The starting design was a helical minibinder of 68 residues, modelled against ribosomal RNA small subunit methyltransferase D from Alphaproteobacteria.

Target sequence: MQLRITGGYLKGKKIIHRKNISVRPTSSKVRQSIFNRIINNHILNTPLSESHFRFTDIFSGSGIIGFEALSRNFKTVNIFENSEVLINSIYKNACKLKIQDRMTLFCTDARLPPKAKEISDIIYIDPPYNAEISIPTILAFEKRGWISENTIIFVETSIKEDLIIPGSYNYIDSRNYGITKISTIKKV

Starting binder: MEELEEIKRLIEEIKRLGFPFSNPAMNIFLEAVRLYRSAKKGKMSEEELKKALRLFKELLEELKKEDF

Computed backbone of the complex, before any changes:
């Protein structure tokens, strides 16, 4: 299966996603909408070309969200994916596109993240089977230094799922894309 | 069996370190995972496992001398 990058300087480039992997990639419509919002709605308050913004893709799966970020001029991307098979796939695709130097891999259980060296400006999280692990994972990332008051967090869920936000976080909005909902939250 | 458990420990140690994709440790990690899977499926002799394990231990020690 081939996934196509939807925007930026790698637009139209393809990555190979292995069909025998049960992880479903985020649709191109959702990817395009998220990045259009980041770029066009002043979420970061500074043009991407003028700053070293960091993007973290939690439960990355195919890596496509991270590739989209790099294509749209995020300087670096952190990839959290515990599956060695998926990591190998992400690595091979990154090498094909010659962007491996801008990606950092964490082949670990994202519910137990390492100490952060740097704050993430944007975090995207889409757990494979249970949206209820999203909030505990975000809190673990905060405890380990990945999240600041300026970090914007996108949480992918089913439209049927309720996301219960802790009082330490503000709910910014949500948008529905068919059966998928993207909720945006930010630390208070 | 002993070698299989040692390869598993090697994989877990590398996973805890966290590596940039450009770091040579990524290649060692991916090769160790490939070997572990082959051994788990019975596709490697005990002698092949011992040789591979020795090589990966030497490479990991060299990588630990580098600043990540």
């Amino acid at each position: 299966m081939q996934l196509r990058i939807t925007g930026g300087y790698l637009k139209g480039k393809k990555i190979i996603h292995r069909k025998n992997i049960s992880v479903r990639p985020t649709s191109s419509k959702v990817r395009q909408s998220i990045f259009n919002r980041i770029i066009n709605n002043h979420i970061l308050n500074t043009p991407l070309s003028e700053s070293h913004f960091r993007f973290t893709d939690i439960f990355s799966g195919s890596g496509i969200i991270g590739f989209e970020a790099l294509s749209r001029n995020f300087k670096t991307v952190n990839i959290f994916e515990n599956s060695e098979v998926l990591i190998n796939s992400i690595y091979k695709n990154a090498c094909k596109l010659k962007i491996q130097d801008r990606m950092t891999l964490f082949c670990t259980d994202a519910r137990l993240p390492p100490k952060a060296k740097e704050i993430s400006d944007i975090i995207y999280i889409d757990p494979p089977y249970n949206a209820e692990i999203s909030i505990p994972t975000i809190l673990a990332f905060e405890k380990r230094g990945w999240i600041s008051e300026n970090t914007i967090i996108f949480v992918e869920t089913s439209i049927k799922e309720d996301l219960i936000i802790p009082g330490s976080y503000n709910y910014i909005d949500s948008r529905n894309y068919g059966i998928t909902k993207i909720s945006t939250i930010k630390k208070v | 069996m002993e070698e299989l458990e040692e390869i598993k420990r090697l994989i877990e140690e590398i996973k805890r370190l966290g590596f940039p994709f450009s770091n040579p440790a990524m290649n060692i990690f991916l090769e160790a995972v490939r070997l572990y899977r082959s051994a788990k499926k019975g596709k490697m002799s005990e002698e092949e496992l011992k040789k591979a394990l020795r090589l990966f231990k030497e490479l990991l020690e060299e990588l630990k001398k580098e600043d990540f």

The binder's second helix lay against a target helix bearing Glu84, Asn88 and Tyr91. The loop after its first helix ran along a target strand, where binder Phe19 and Phe21 made backbone hydrogen bonds to Leu105 and Met103. Every structure and binding outcome here came from computation, with nothing measured. Each round altered the best design so far, called the template.

## Round 1: F21E + M26F

Binder Phe21 filled a largely hydrophobic pocket formed by target Ile90, Tyr91, Ala94, Gln100, Met103 and Leu105, while binder Met26 rested on Tyr91 and Leu105. The pair of substitutions was predicted to weaken binding. No reliable pose emerged. Burying a carboxylate in that pocket would probably be costly, though the ring at 26 may also have contributed.

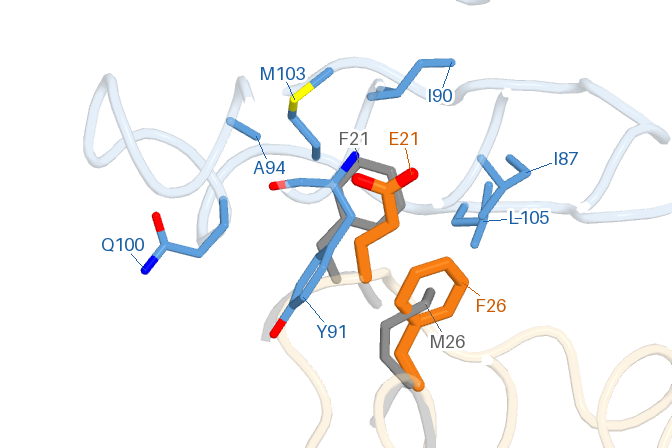
F21E + M26F laid onto the template's pose near target Tyr91, Met103 and Leu105, with old side chains gray, new ones orange and target residues blue. Dashes in these pictures mark polar contacts in a single prediction; the text goes by what most predictions agree on, which may be fewer bonds.

## Round 2: G18A + M26F

Gly18, in the binder's loop, only grazed target Leu105, and Met26 leaned on Tyr91 and Leu105. Predicted affinity was lower, and the binder's placement was uncertain. Both losses so far included M26F, hinting that a rigid ring fitted poorly there, but alanine could also have restricted a turn that needed glycine.

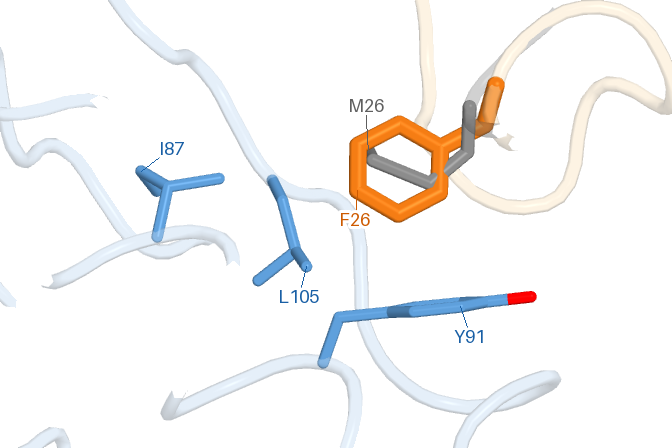
M26F beside target Ile87, Tyr91 and Leu105.

## Round 3: K15S + F21D + F29L

Binder Lys15 formed a salt bridge with target Glu84, hydrogen-bonded to Asn82 and touched Cys107. Phe21 occupied the pocket, and Phe29 covered Glu84 and Cys107. This variant was predicted to bind worse, with no dependable pose. Losing the salt bridge, charging the pocket and shrinking residue 29 were all plausible causes.

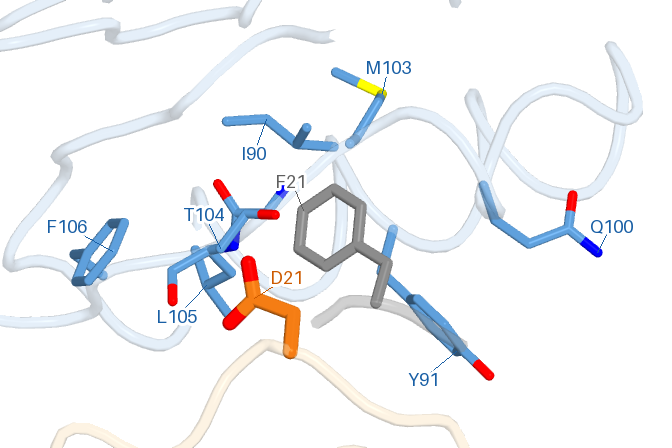
F21D laid onto the template's pose near target Tyr91, Met103 and Leu105.

## Round 4: F19L

Phe19, in the binder's loop, held target Leu105 through a backbone hydrogen bond. Predicted affinity was much higher, and F19L entered the template.

Leu19 itself only brushed Leu105 and Phe106, but the interface had rearranged. Binder Phe21 left the pocket, took over the backbone bond to Leu105 and touched Cys107. Binder Asn23 gained a hydrogen bond to Asp101, and Phe29 reached Ile87 and Asn88. The smaller side chain apparently let the loop settle into a different register along the strand.

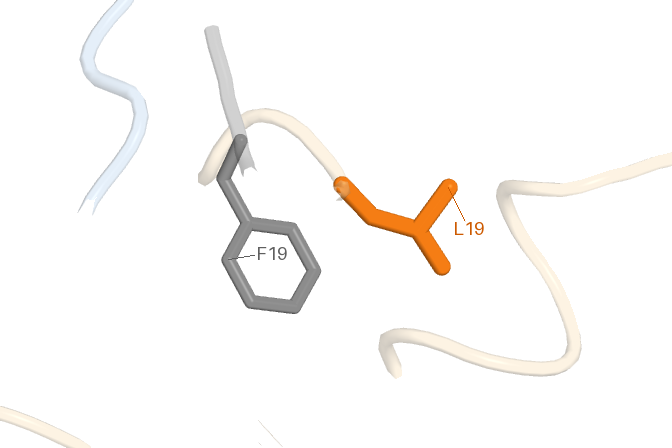
F19L, with the old binder laid onto the new pose and no target residue near enough to draw.

## Round 5: K15R + F21L + M26A

Binder Lys15 engaged target Asn82, Glu84, Cys107 and Thr108. Phe21 lay against Cys107, and Met26 touched Ile87, Tyr91 and Leu105. Together the substitutions were predicted to strengthen binding, and all three were carried forward.

Arg15 kept the salt bridge and bonded to both the backbone and side chain of Asn82, as suits a guanidinium group with several donors. Leu21 retained the backbone bond to Leu105 and also nestled against that residue, while Ala26 touched only Tyr91. Binder Asn23 gained contacts with Tyr91 and Gln100. Smaller residues may have allowed a closer fit, but no single substitution could be credited.

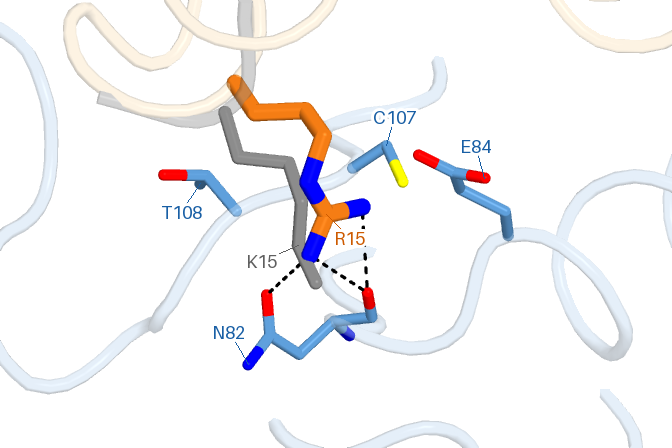
K15R among target Asn82, Glu84, Cys107 and Thr108.

## Round 6: L21D + N23L + N27M

Binder Leu21 sat on target Leu105, Asn23 hydrogen-bonded to Tyr91 and Asp101, and Asn27 lay against Tyr91. Predicted affinity fell sharply, and the complex could not be modelled with confidence. Aspartate beside the nonpolar Leu105 was a reasonable suspect, although the two asparagine replacements clouded the picture.

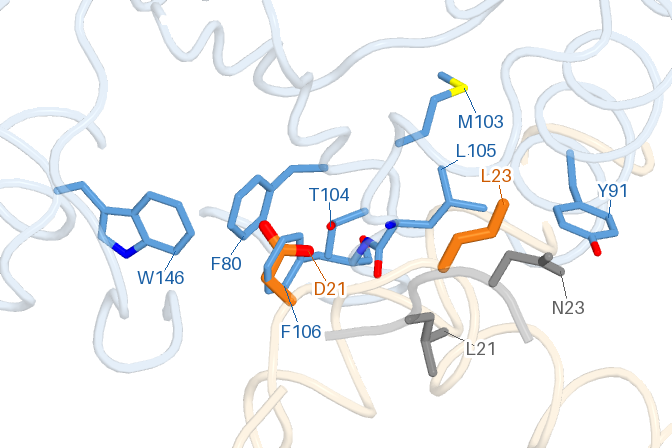
L21D + N23L laid onto the template's pose near target Tyr91, Met103 and Leu105.

## Round 7: R15M + L21M

Binder Arg15 tied together target Asn82, Glu84 and Thr108, while Leu21 paired with Leu105. The variant was predicted to bind far worse and found no convincing pose. Methionine offers neither a charge nor side-chain donors, so the loss at 15 seemed likelier to matter than the mild exchange at 21.

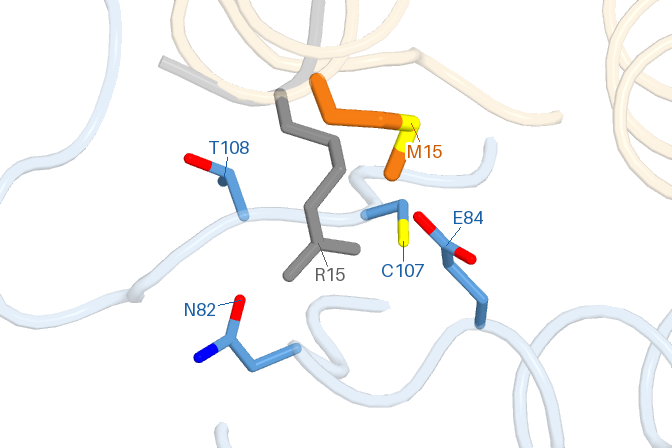
R15M laid onto the template's pose by target Asn82, Glu84, Cys107 and Thr108.

## Round 8: I11V + P20W + V33A

Binder Ile11 scarcely reached target Glu84, Pro20 rested on Phe106, and Val33 pressed against Glu84. These changes were predicted to weaken binding greatly, leaving the pose unresolved. Tryptophan may have crowded the strand or loosened a loop that proline had stiffened, while the other two substitutions trimmed the packing near Glu84.

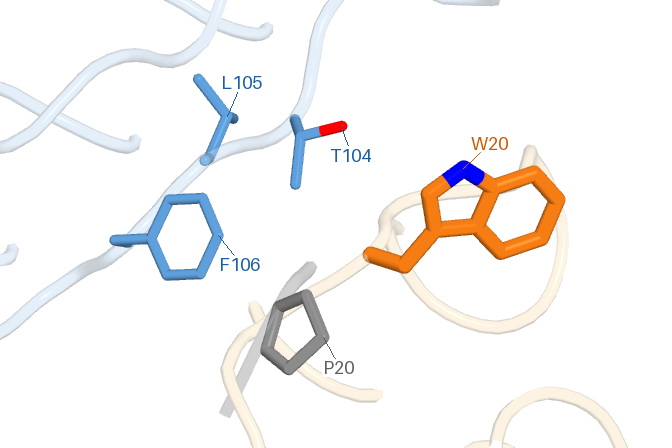
P20W beside target Thr104, Leu105 and Phe106.

## Round 9: S22K

Ser22, in the binder's loop, made only glancing contact with target Met103 and Thr104. Predicted affinity was essentially unchanged, so the template stayed. Lys22 lay along Thr104 but formed no salt bridge, and the added contact seemed to be worth little.

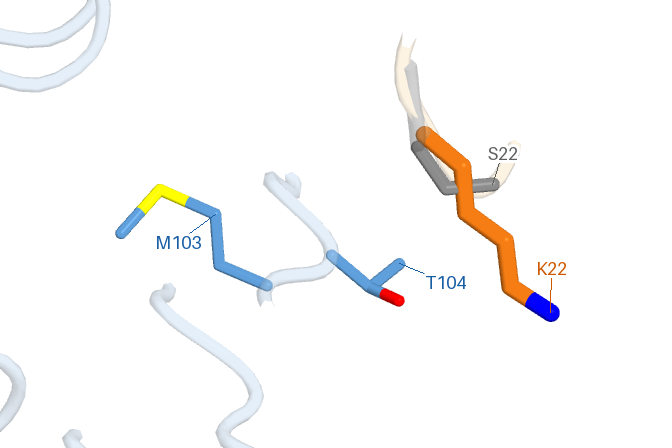
S22K next to target Met103 and Thr104.

## Round 10: L19D + S22T + N23W

Binder Leu19 and Ser22 skimmed the target strand, and Asn23 bonded to Tyr91 and Asp101 while touching Gln100. Predicted affinity was far lower, with no trustworthy placement. Tryptophan may have been too large for the space at 23, or aspartate at 19 may have disturbed the loop's register.

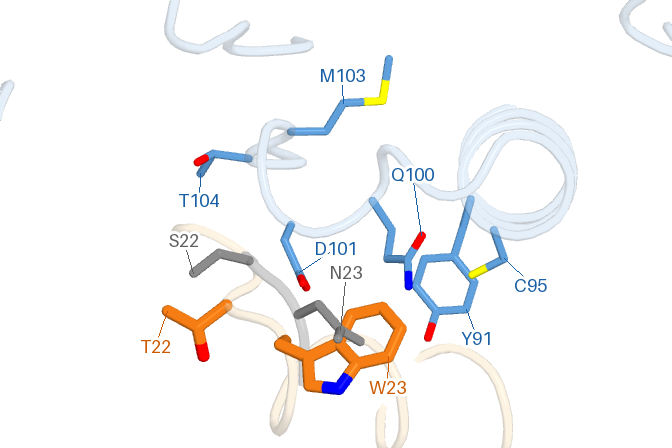
N23W + S22T near target Tyr91, Gln100, Asp101 and Thr104.

## Round 11: L4V + N23L

Leu4, in the binder's first helix, had no lasting target contact. Asn23, at the start of the second, still bonded to target Tyr91 and Asp101. This design was predicted to bind better and became the template.

Leu23 traded those hydrogen bonds for packing against Tyr91, Ala94, Ile99 and Met103, largely the pocket that Phe21 had vacated. Binder Asn27 regained a hydrogen bond to Tyr91, and Ala26 lost contact with it. Val4 remained off the interface, so hydrophobic burial at 23 was the likelier explanation, though it was not tested alone. This also suggested that the loss in round 6 came from the accompanying substitutions.

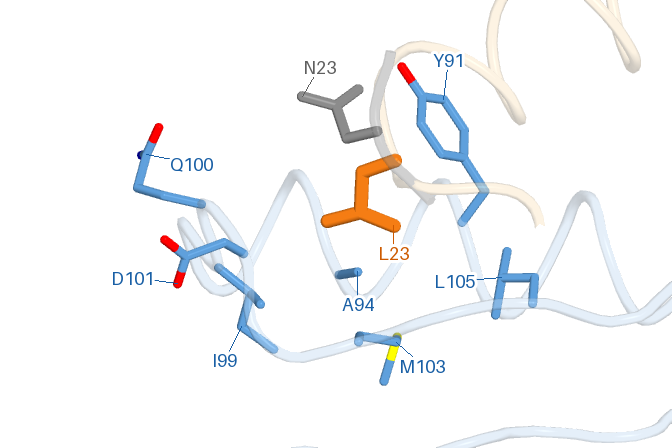
N23L among target Tyr91, Ala94, Ile99 and Met103.

## Round 12: L30T + R37K

On the binder's second helix, Leu30 spanned target Ile87, Asn88 and Tyr91, and Arg37 made a salt bridge with Glu84. The pair lowered predicted affinity. Thr30 reached only Asn88, and Lys37 lost the bridge, merely grazing Val85. Binder Glu66 also lost its backbone bond to Lys117. Both shorter side chains apparently fell short of their partners.

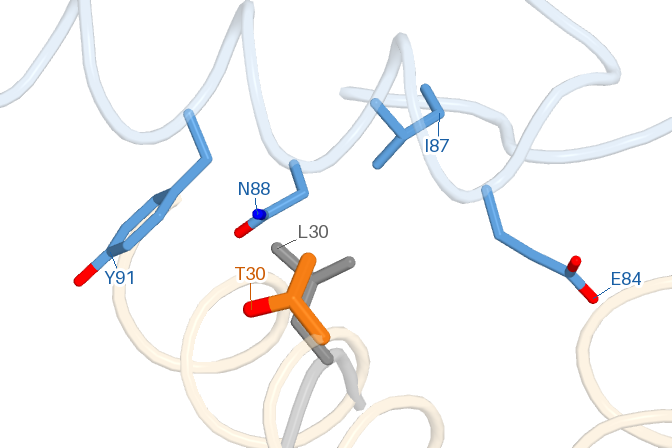
L30T facing target Glu84, Ile87, Asn88 and Tyr91.

## Round 13: S22K

On the current template, binder Ser22 just brushed target Met103. This time lysine was predicted to weaken binding. Lys22 again lay on Thr104, and binder Ala26 recovered its contact with Tyr91, but Leu23 lost Ala94, Ile99 and Met103. A previously neutral substitution had seemingly become costly by drawing its neighbor out of the pocket.

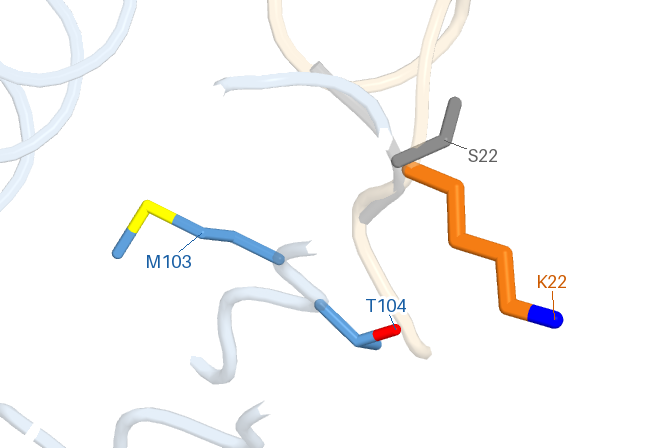
S22K alongside target Met103 and Thr104.

## Round 14: L21F + D67E

Binder Leu21 both touched and backbone-bonded to target Leu105, while Asp67, in the third helix, hardly met Lys117. The variant was predicted to bind much worse, and its pose was doubtful. Earlier templates had accommodated Phe21, so perhaps the remodelled interface no longer had room for it. An effect of D67E could not be excluded.

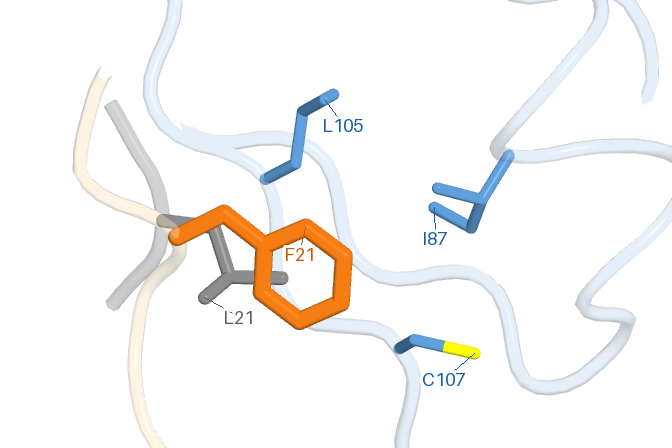
L21F near target Ile87, Leu105 and Cys107.

## Round 15: I11A + L23E

Binder Ile11 lay at the fringe of target Glu84, and Leu23 filled the pocket between Tyr91, Ala94, Ile99 and Met103. Predicted affinity dropped steeply, and no credible pose remained. Glutamate probably could not pay the cost of shedding water in that pocket, while alanine at 11 may have loosened the binder's own core.

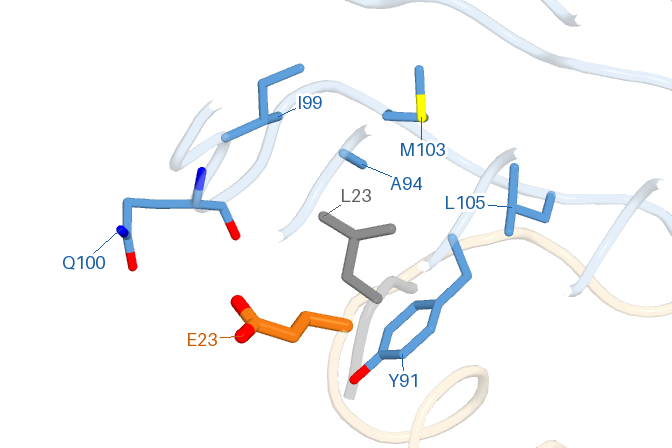
L23E laid onto the template's pose among target Tyr91, Ala94, Ile99 and Met103.

## The final design

The best design came from round 11 and carried L4V + K15R + F19L + F21L + N23L + M26A. Its interface was modelled with confidence, and its predicted affinity was far higher than the starting design's.

Final binder: MEEVEEIKRLIEEIRRLGLPLSLPAANIFLEAVRLYRSAKKGKMSEEELKKALRLFKELLEELKKEDF

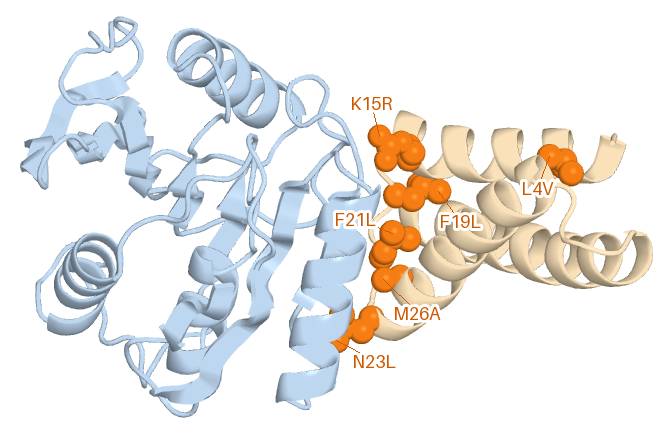
The final complex, with the target pale blue, the binder pale orange and side chains that differ from the start as orange spheres.

## What the target wants

The predictions favored a hydrophobic center with a positively charged flank. At the center, binder Leu23 filled the pocket of target Tyr91, Ala94, Ile99 and Met103, Leu21 paired with Leu105, and Pro20 rested on Phe106. Along the binder's second helix, Asn27 hydrogen-bonded to Tyr91, Leu30 covered Ile87, Asn88 and Tyr91, Phe29 met Cys107, and Val33 met Glu84. On the flank, arginines at 15 and 37 both reached Glu84, with Arg15 also bonding to Asn82. Leucine at 19 was favored over phenylalanine, apparently through its effect on the loop.

The predictions disfavored lysine at 22 once Leu23 was in place. They also went against variants with acids at 19, 21 or 23, added aromatic bulk at 20, 21, 23 or 26, no positive charge at 15, or shorter side chains at 30 and 37, although each of these changes was tested only in combination with others.